A phenylalanine, set in a helix among leucines and arginines, offered its aromatic ring to any binder approaching this face of the haem-NO-binding protein from Paracoccus homiensis. The binder was a 125-residue nanobody, numbered here sequentially rather than by an antibody scheme. All structures were modeled, and every statement about binding is a prediction drawn from them, not a measurement.

Target sequence: MHRLVQRAIEEFIIANYGSDVWTKVATASRHRMTSDDETHGQKVMHAASGELRKPYVEMWEDLGAWLARLEPMRRLLRFSGRDFKDFLQNIVDLPDYTRMVVPDLKMPGMTVVTEDEVLRILVRRRDPEWIHAIAGVVRVMADDYGALGLIWVEPDGIAVQVSDDCFAEARDFHLGAGILREGLA

Starting nanobody sequence: QVQLVESGGGVVQPGRSLRLSCAASGSISNIAVMGWYRQAPGKQRELVASIFLVVGRTNYADSVKGRFTISRDNSKNTMYLQMNSLKPEDTAVYYCYAMKLTGGSPFLGDAYDYWGQGTQVTVSS

Predicted complex (target, then binder):
């Protein structure tokens, strides 16, 4: 697990649950028994799941949603498409965007297929952590673009059905340096 | 500090072409996105085209798809907008735009916007 991902998880827990919860999670994850395949981030999220009595995969979905609301990330994601459908088609580039910042990050590849007005984002390794984190990103971006529709998780990815009949007003970009984040209204 | 300088604007007849250039200078590391916005009189500034610099992904407003092409010359730190088949509704001030990330991480920092001064494009008979 790259240090930037570990920092993101720590900041996520502190921001949403407080530093007291983080202290308990950090202690519990240090004592957690580890297989060679379990990363530090997985240990932390398992400990957080236990402390908060939240499903483990829901912790990952909430992390993805939180990251997408951070102003720098929100703005990067908004530039990946002019509207929500373009964003979904271009989500295959997300591993490349993230490697731009975190070269060692092992984000799984994705493909996008559309059948009968349902767009499916297929996640190559079917890792539930990544599927749920990407679902969190997708849900926040649907809201940010003002798109209406259904979003649900499947064993191999995320399914999206966008309504063509209704668009809520898309949220504006704020164009100043170091300025108030918009995405939490 | 990032400085953006546009050139290539002018007055042209409908159906003609123009090529806008934007030269970037200064502290240009960590620029994630570059693009072109335009503002017609009495209207809000709107995105015309953008490019993610690391991956080369481009995006276009529907009104310009198929007519405009954004590109970049990495060796000169220059971005271009090729505008073909110009229409009167393309008349606007065109602004070069760059988004620079702080801290080297989009997860943990802020983004800063930089704007050029703008160049006028007028399409009329």
């Amino acid at each position: 697990m790259h240090r930037l991902v570990q920092r993101a998880i720590e900041e996520f827990i502190i921001a949403n649950y407080g530093s007291d919860v983080w202290t308990k999670v950090a202690t519990a994850s240090r004592h957690r028994m580890t297989s060679d395949d379990e990363t530090h981030g997985q240990k932390v999220m398992h400990a957080a799941s236990g402390e908060l009595r939240k499903p483990y995969v829901e912790m990952w979905e909430d992390l993805g949603a939180w990251l997408a609301r951070l102003e720098p990330m929100r703005r990067l994601l908004r530039f990946s498409g002019r509207d929500f459908k373009d964003f979904l088609q271009n989500i295959v580039d997300l591993p490349d965007y993230t490697r731009m910042v975190v070269p060692d990050l092992k984000m799984p590849g994705m493909t996008v297929v559309t059948e009968d007005e349902v767009l499916r984002i297929l996640v190559r390794r079917r890792d539930p952590e990544w599927i749920h984190a990407i679902a969190g990103v997708v849900r926040v971006m649907a809201d940010d673009y003002g798109a209406l529709g259904l979003i649900w998780v499947e064993p191999d990815g995320i399914a999206v059905q966008v309504s063509d009949d209704c668009f809520a007003e898309a949220r504006d970009f704020h164009l100043g340096a170091g300025i108030l984040r918009e995405g939490l209204a | 500090q990032v400085q953006l300088v546009e050139s290539g604007g002018g007055v042209v007849q409908p159906g003609r072409s123009l090529r806008l250039s934007c030269a970037a200078s200064g502290s240009i590391s960590n620029i994630a996105v570059m693009g072109w916005y335009r503002q017609a009189p009495g209207k809000q500034r709107e995105l015309v085209a953008s490019i993610f610099l690391v991956v080369g992904r481009t995006n276009y407003a529907d009104s310009v798809k198929g007519r405009f092409t954004i590109s970049r010359d990495n060796s000169k730190n220059t971005m271009y907008l090729q505008m073909n088949s110009l229409k009167p509704e393309d008349t606007a001030v065109y602004y070069c735009y760059a988004m620079k990330l702080t801290g080297g991480s989009p997860f943990l920092g802020d983004a800063y916007d930089y704007w050029g001064q703008g160049t006028q494009v007028t399409v009329s008979s």

In the starting model, that phenylalanine, target F79, lay against side chains from all three of the binder's CDR loops, with target R75 and L76 nearby. Each trial mutated the parent sequence, meaning the best design so far, and was compared with it. Mutations always refer to the binder.

Trial 1 combined R57K in CDR2 with Y112W in CDR3. R57 had hydrogen-bonded to target N90 and formed a salt bridge with D93, while Y112 grazed R75. As far as predicted binding went, the pair was neutral. Lysine kept the hydrogen bond but not the salt bridge, and tryptophan found no steady contact, suggesting that the bridge was dispensable.

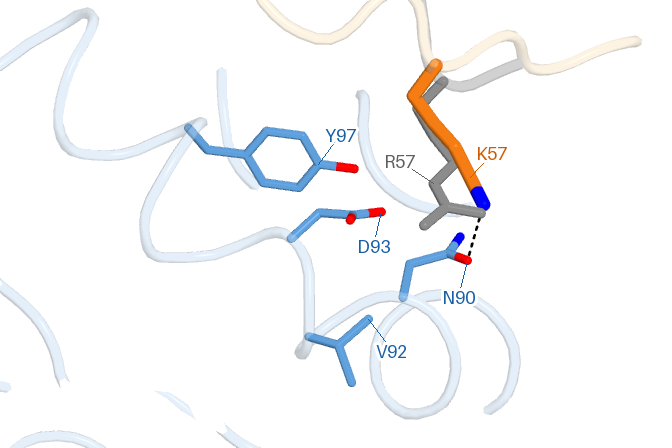
R57K is shown with target N90, V92, D93 and Y97, with the old side chain gray, the new one orange and target residues blue. Throughout, dashed lines are the polar contacts of just the one model drawn; the description keeps to bonds found in a majority of the models.

Trial 2 paired R57T, at the same contact with target N90 and D93, with F107L in CDR3, where phenylalanine had brushed L67, L70 and V102. The modeled interaction kept the strength of the parent. Threonine rested against target Y97, L107 against A8 and binder L108 against L4. These nonpolar contacts may have offset the lost polar ones.

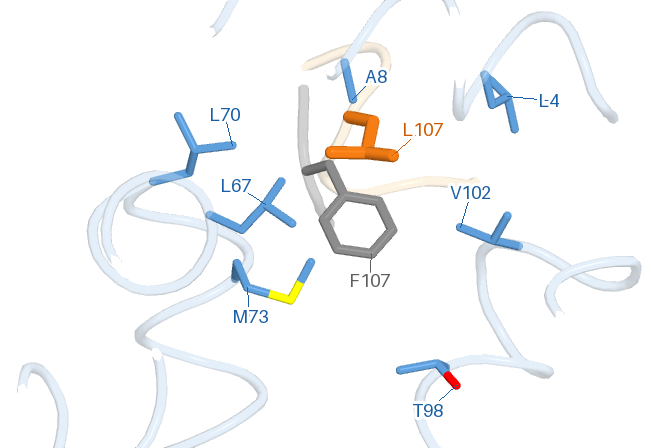
F107L is shown with target residues including L4, A8, L67 and L70.

Trial 3 introduced L101D and Y112R into CDR3. The leucine had packed against target L76, and the tyrosine had lightly touched R75. Predicted binding suffered greatly. No reliable pose emerged, so any explanation is tentative: aspartate would bring charge to a nonpolar surface, and arginine might be repelled by target R75.

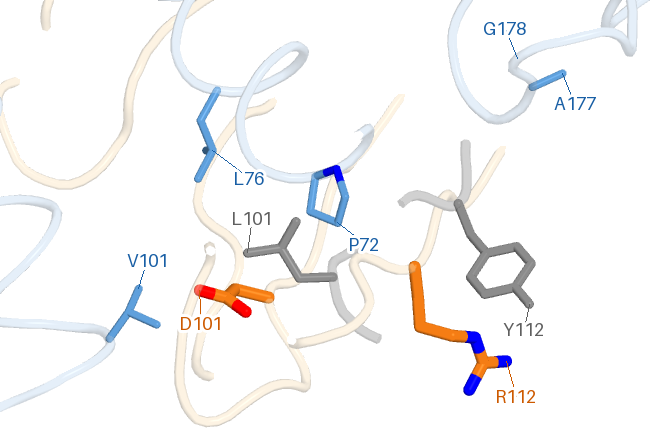
L101D and Y112R are shown with target residues including P72, L76 and V101.

Trial 4 made F52S in CDR2 and G109L in CDR3. F52 had lain against target L76, F79, S80 and Y97, whereas G109 scarcely reached P72. Together the mutations gave an improved predicted affinity, and this variant became the parent sequence. The binder shifted, S52 hydrogen-bonded to target Y97, binder V54 settled against the same ring, and L109 brushed P72, M100 and V101. The new pose may have fitted better, but neither mutation could be credited alone.

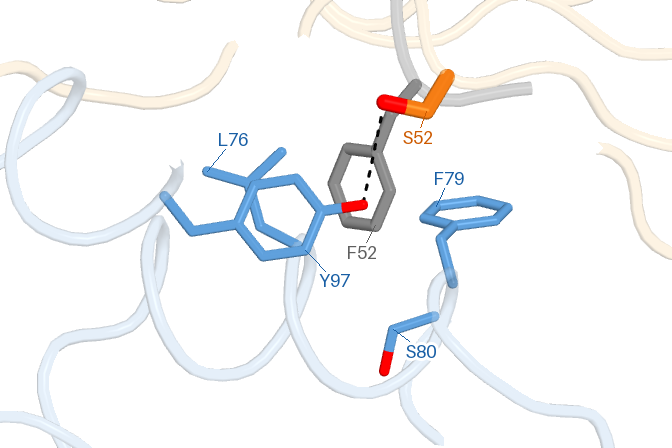
F52S is shown with target L76, F79, S80 and Y97.

Trial 5 tested R57L and A111G. The arginine still engaged target N90 and D93, and the CDR3 alanine rested on P72. In this variant, the modeled interaction was greatly weakened. Leucine lay against target S80 and N90, and the glycine backbone hydrogen-bonded to R75. Since lysine and threonine had been tolerated at 57, the lost salt bridge seemed an insufficient explanation. Leucine may have suited its polar neighbors poorly, or glycine may have loosened the loop.

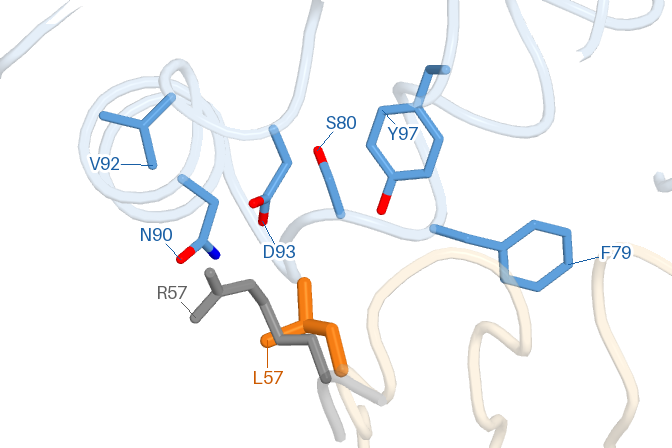
R57L is shown with target residues including S80, N90 and D93.

Trial 6 joined V54P in CDR2 to P106E in CDR3. V54 had packed against target D96, Y97 and M100, while P106 had no steady partner. The result was no real change in predicted binding. In a shifted pose, P54 kept D96 and M100, and the E106 backbone hydrogen-bonded to target R7. Binder F107 lost its packing on R7 while M99 gained F79, so gains and losses may have canceled.

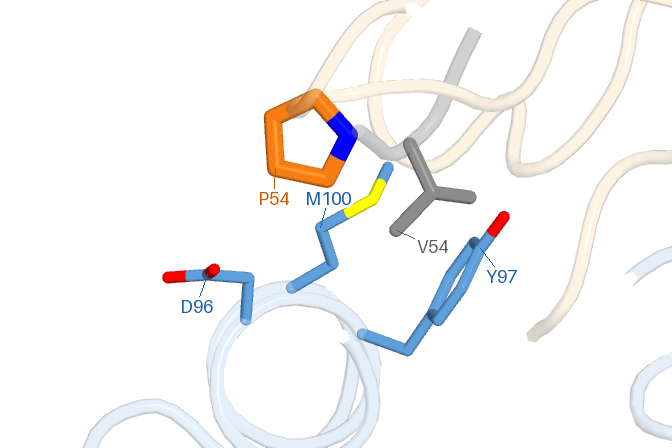
V54P is shown with target D96, Y97 and M100.

Trial 7 again replaced the valine beside target D96, Y97 and M100, now pairing V54P with F107S. F107 had been lying against target R7 and E11. For predicted binding, this combination was beneficial, and it became the parent sequence. Proline kept the valine's partners, serine only grazed R7, and the pose shifted to bring binder A32, M99 and L101 against target M100, F79 and V101, respectively. Removing a bulky ring from charged surroundings may have let the loop settle, although F107S was not tested alone.

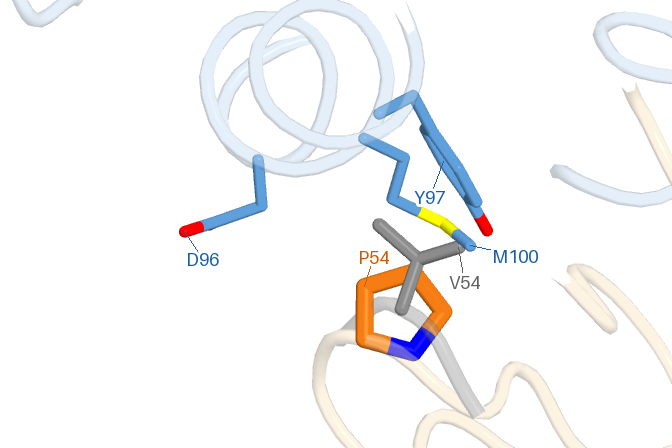
V54P is shown beside target D96, Y97 and M100.

Trial 8 made S107D and Y114F in CDR3, where the old residues had only skimmed target R7 and G183, respectively. The variant was predicted to hold the strength of the parent. Aspartate formed no salt bridge with R7, and phenylalanine had no steady contact, as might be expected at the rim of an interface.

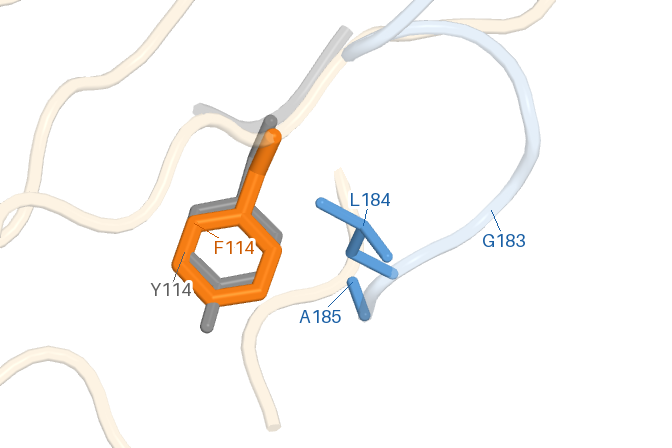
Y114F is shown with target G183, L184 and A185.

Trial 9 turned to CDR1 with N30Q and V33Q. N30 had lightly touched target M100, and V33 had packed against F79. Predicted binding suffered. Q30 still only grazed M100, while Q33 kept F79 and hydrogen-bonded to target Y97, but binder N59 lost its hydrogen bond to the F79 backbone. A longer, polar side chain may have disturbed the fit around that ring.

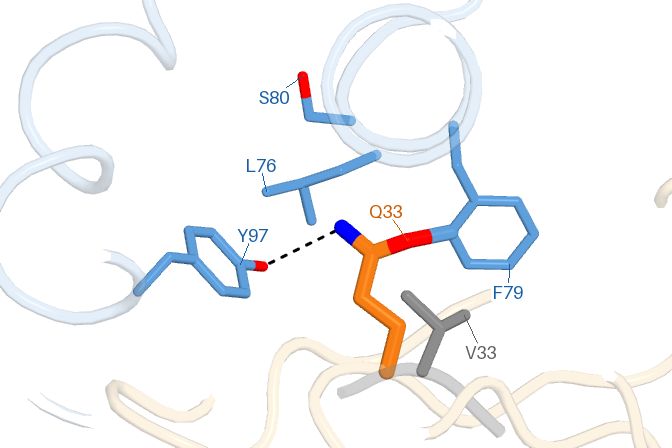
V33Q is shown with target L76, F79, S80 and Y97.

Trial 10 combined P106Q and D113F in CDR3. The P106 backbone had hydrogen-bonded to target R7, and D113 had formed a salt bridge with R75. The pair left the predicted affinity severely compromised. Glutamine merely brushed target A8, E11, W66 and L70, while phenylalanine lay against R75, F79 and L175. The pose shifted, and binder S50 and N59 lost their hold on F79. The added packing apparently could not replace the polar interactions.

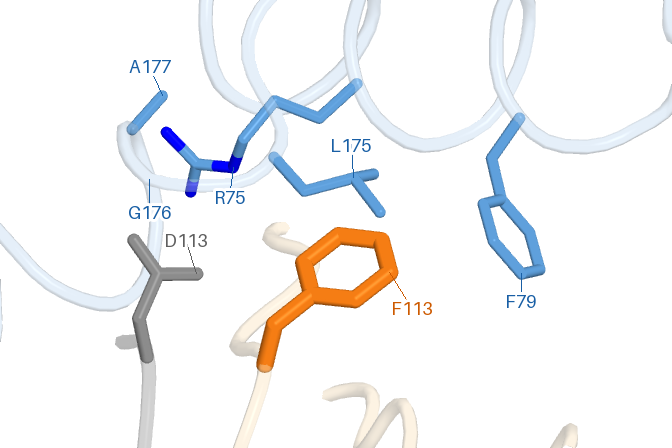
D113F is shown with target residues including R75, F79 and L175.

Trial 11 introduced S50N in CDR2 and L108F in CDR3. S50 had sat against target F79, and L108 against L4, R7, A8 and W66. The modeled interaction was much weakened. Asparagine still touched F79, and phenylalanine left L4 but reached E11, L67 and L70, with a backbone hydrogen bond to E11. These contacts did not explain the loss, though either larger side chain may have been crowded.

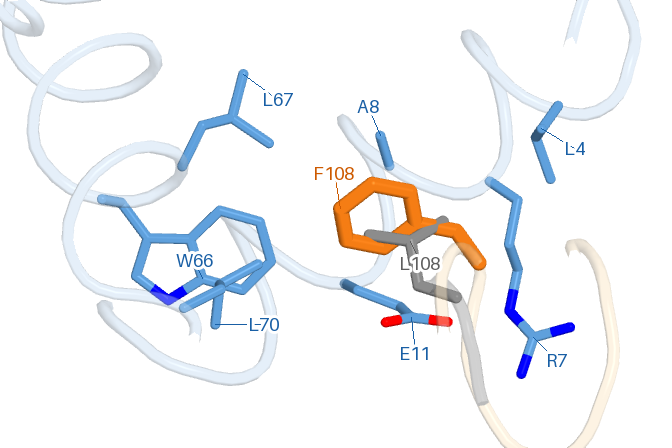
L108F is shown with target residues including L4, R7, A8, E11 and W66.

Trial 12 paired M99D with Y114L in CDR3. Methionine had spanned target R75, L76 and F79, whereas tyrosine just reached G183. What followed was a steep decline in predicted binding. D99 formed a salt bridge with R75 but gave up the packing, and L114 had no steady partner. Because position 114 had tolerated losing its contact before, the likelier cause was a charge replacing methionine on a largely nonpolar patch.

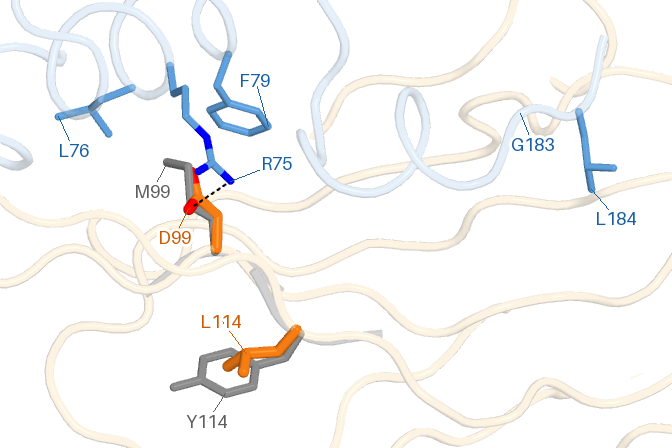
M99D and Y114L are shown with target R75, L76, F79, G183 and L184.

Trial 13 made L101I and P106K. The leucine had packed against target V101, and the proline backbone had bonded to R7. For predicted binding, the mutations were neutral. Isoleucine moved onto target P72, remaining in nonpolar company, and K106 kept the bond to R7, probably because a backbone interaction depends little on the side chain.

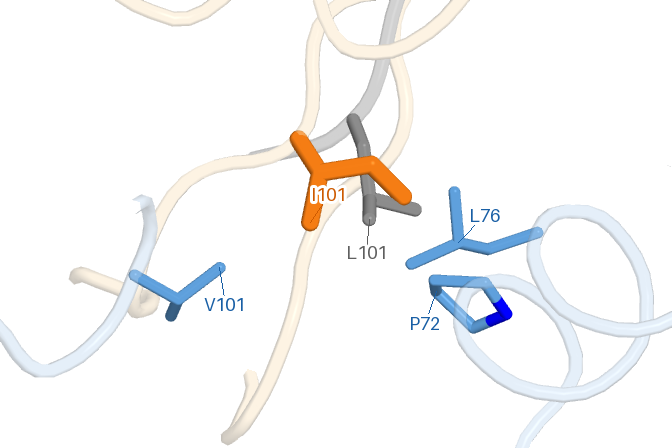
L101I is shown with target P72, L76 and V101.

Trial 14 tested V55T and S107E. V55, in CDR2, had rested against target D93 and D96, and S107 had grazed R7. The computed interaction stayed about as strong as the parent's. Threonine kept the valine's contacts and added target Y97. E107 made a backbone hydrogen bond to target E11 but placed like charges close together, and the loop lost its backbone bonds to R7, plausibly an even exchange.

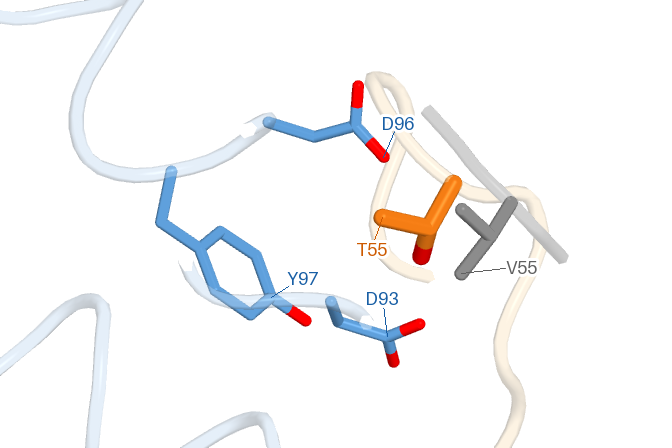
V55T is shown with target D93, D96 and Y97.

Trial 15 introduced Y97I and D110I into CDR3. The binder's own Y97 had packed against target F79 and L175, while D110 skimmed P72. Predicted binding was essentially unaffected. I97 kept only L175, and I110 still skimmed P72. In a shifted pose, binder M99 traded F79 for L175 and S105 hydrogen-bonded to target E11, which may have compensated.

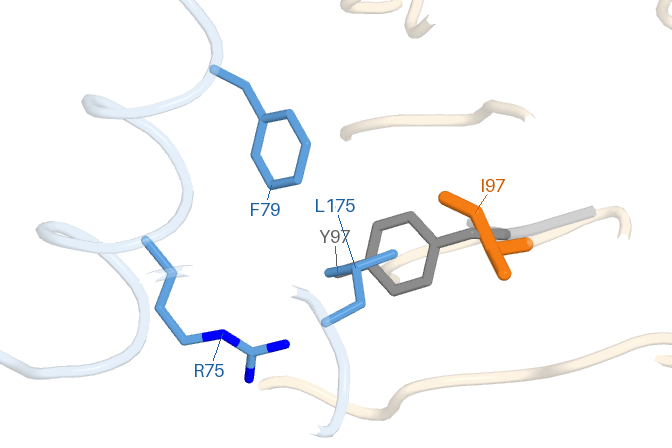
Binder Y97I is shown with target R75, F79 and L175.

Trial 16 combined S52L and Y114A. Serine had hydrogen-bonded to target Y97, and Y114 had brushed G183. Predicted affinity was conserved. Leucine packed against target F79, S80 and Y97, alanine made no steady contact, and binder A32 and M99 lost M100 and F79, respectively. The serine's hydrogen bond thus seemed replaceable by packing.

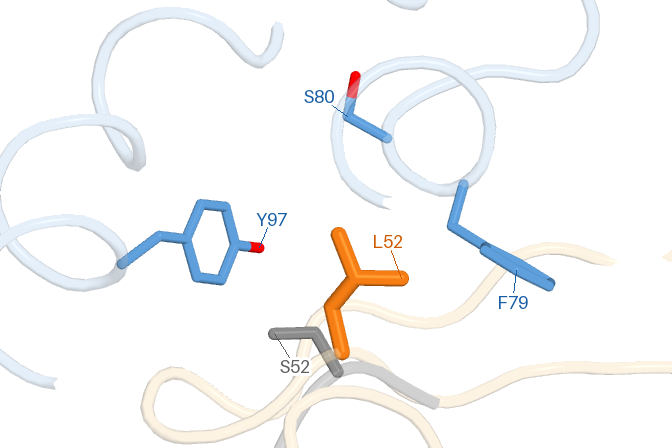
S52L is shown with target F79, S80 and Y97.

Trial 17 paired L108S with D113I. L108 had nestled against target L4, R7, A8 and W66, and D113 had bridged to R75. The modeled interaction was sharply weakened. Serine had no steady contact, isoleucine lay against F79, and a shift in pose separated binder V33, S50 and N59 from that residue. Losing either the leucine's packing or the salt bridge could have been responsible.

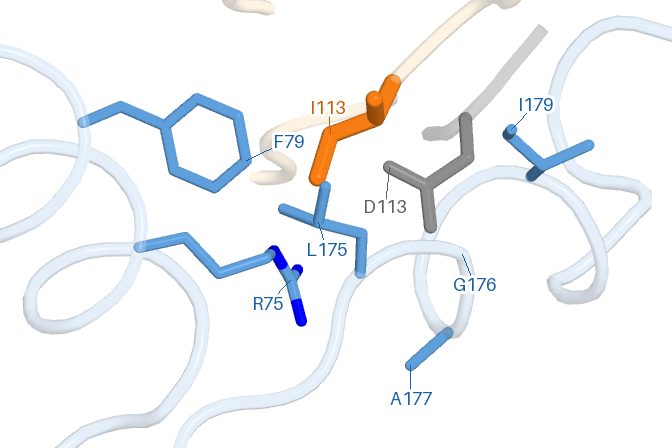
D113I is shown with target residues including R75, F79 and L175.

The best design was therefore that of trial 7, carrying F52S, V54P, F107S and G109L. Its interface was modeled with confidence, and it was predicted to bind far better than the starting nanobody.

Best sequence: QVQLVESGGGVVQPGRSLRLSCAASGSISNIAVMGWYRQAPGKQRELVASISLPVGRTNYADSVKGRFTISRDNSKNTMYLQMNSLKPEDTAVYYCYAMKLTGGSPSLLDAYDYWGQGTQVTVSS

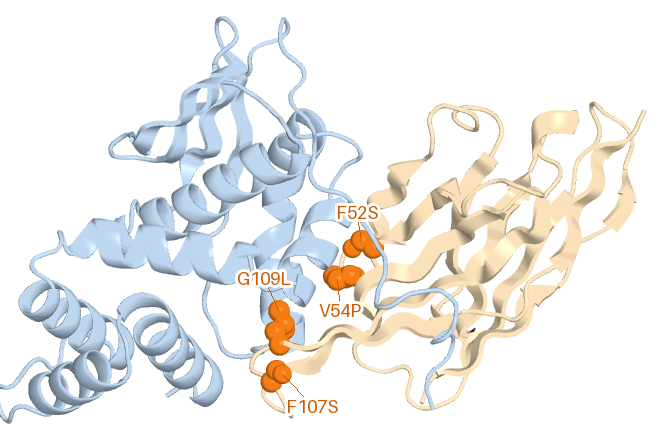
The final complex is shown with the target pale blue, the binder pale orange and the side chains that differ from the start as orange spheres.

The predictions favored a close, largely nonpolar fit around target F79, supplied by binder V33 and M99 with a small S50 alongside, and with N59 bonded to the F79 backbone. They favored an aspartate at 113 facing target R75, a leucine at 108 against L4 and W66, and aliphatic side chains at 101 and 109 near V101 and P72. Serine or leucine at 52 and proline at 54 suited target Y97, and a polar residue suited position 107. Positions 55, 110 and 114 tolerated change, as did 57 when it remained polar.

Since mutations came in pairs, these preferences remain inferences. The models argued against acidic residues at 99 or 101, hydrophobic replacements for D113, a much larger or smaller residue at 108, longer polar side chains at 33 or 50, and combining leucine at 57 with glycine at 111. A new hydrogen bond or salt bridge was no assurance of better predicted binding when it came at the expense of the fit around target F79.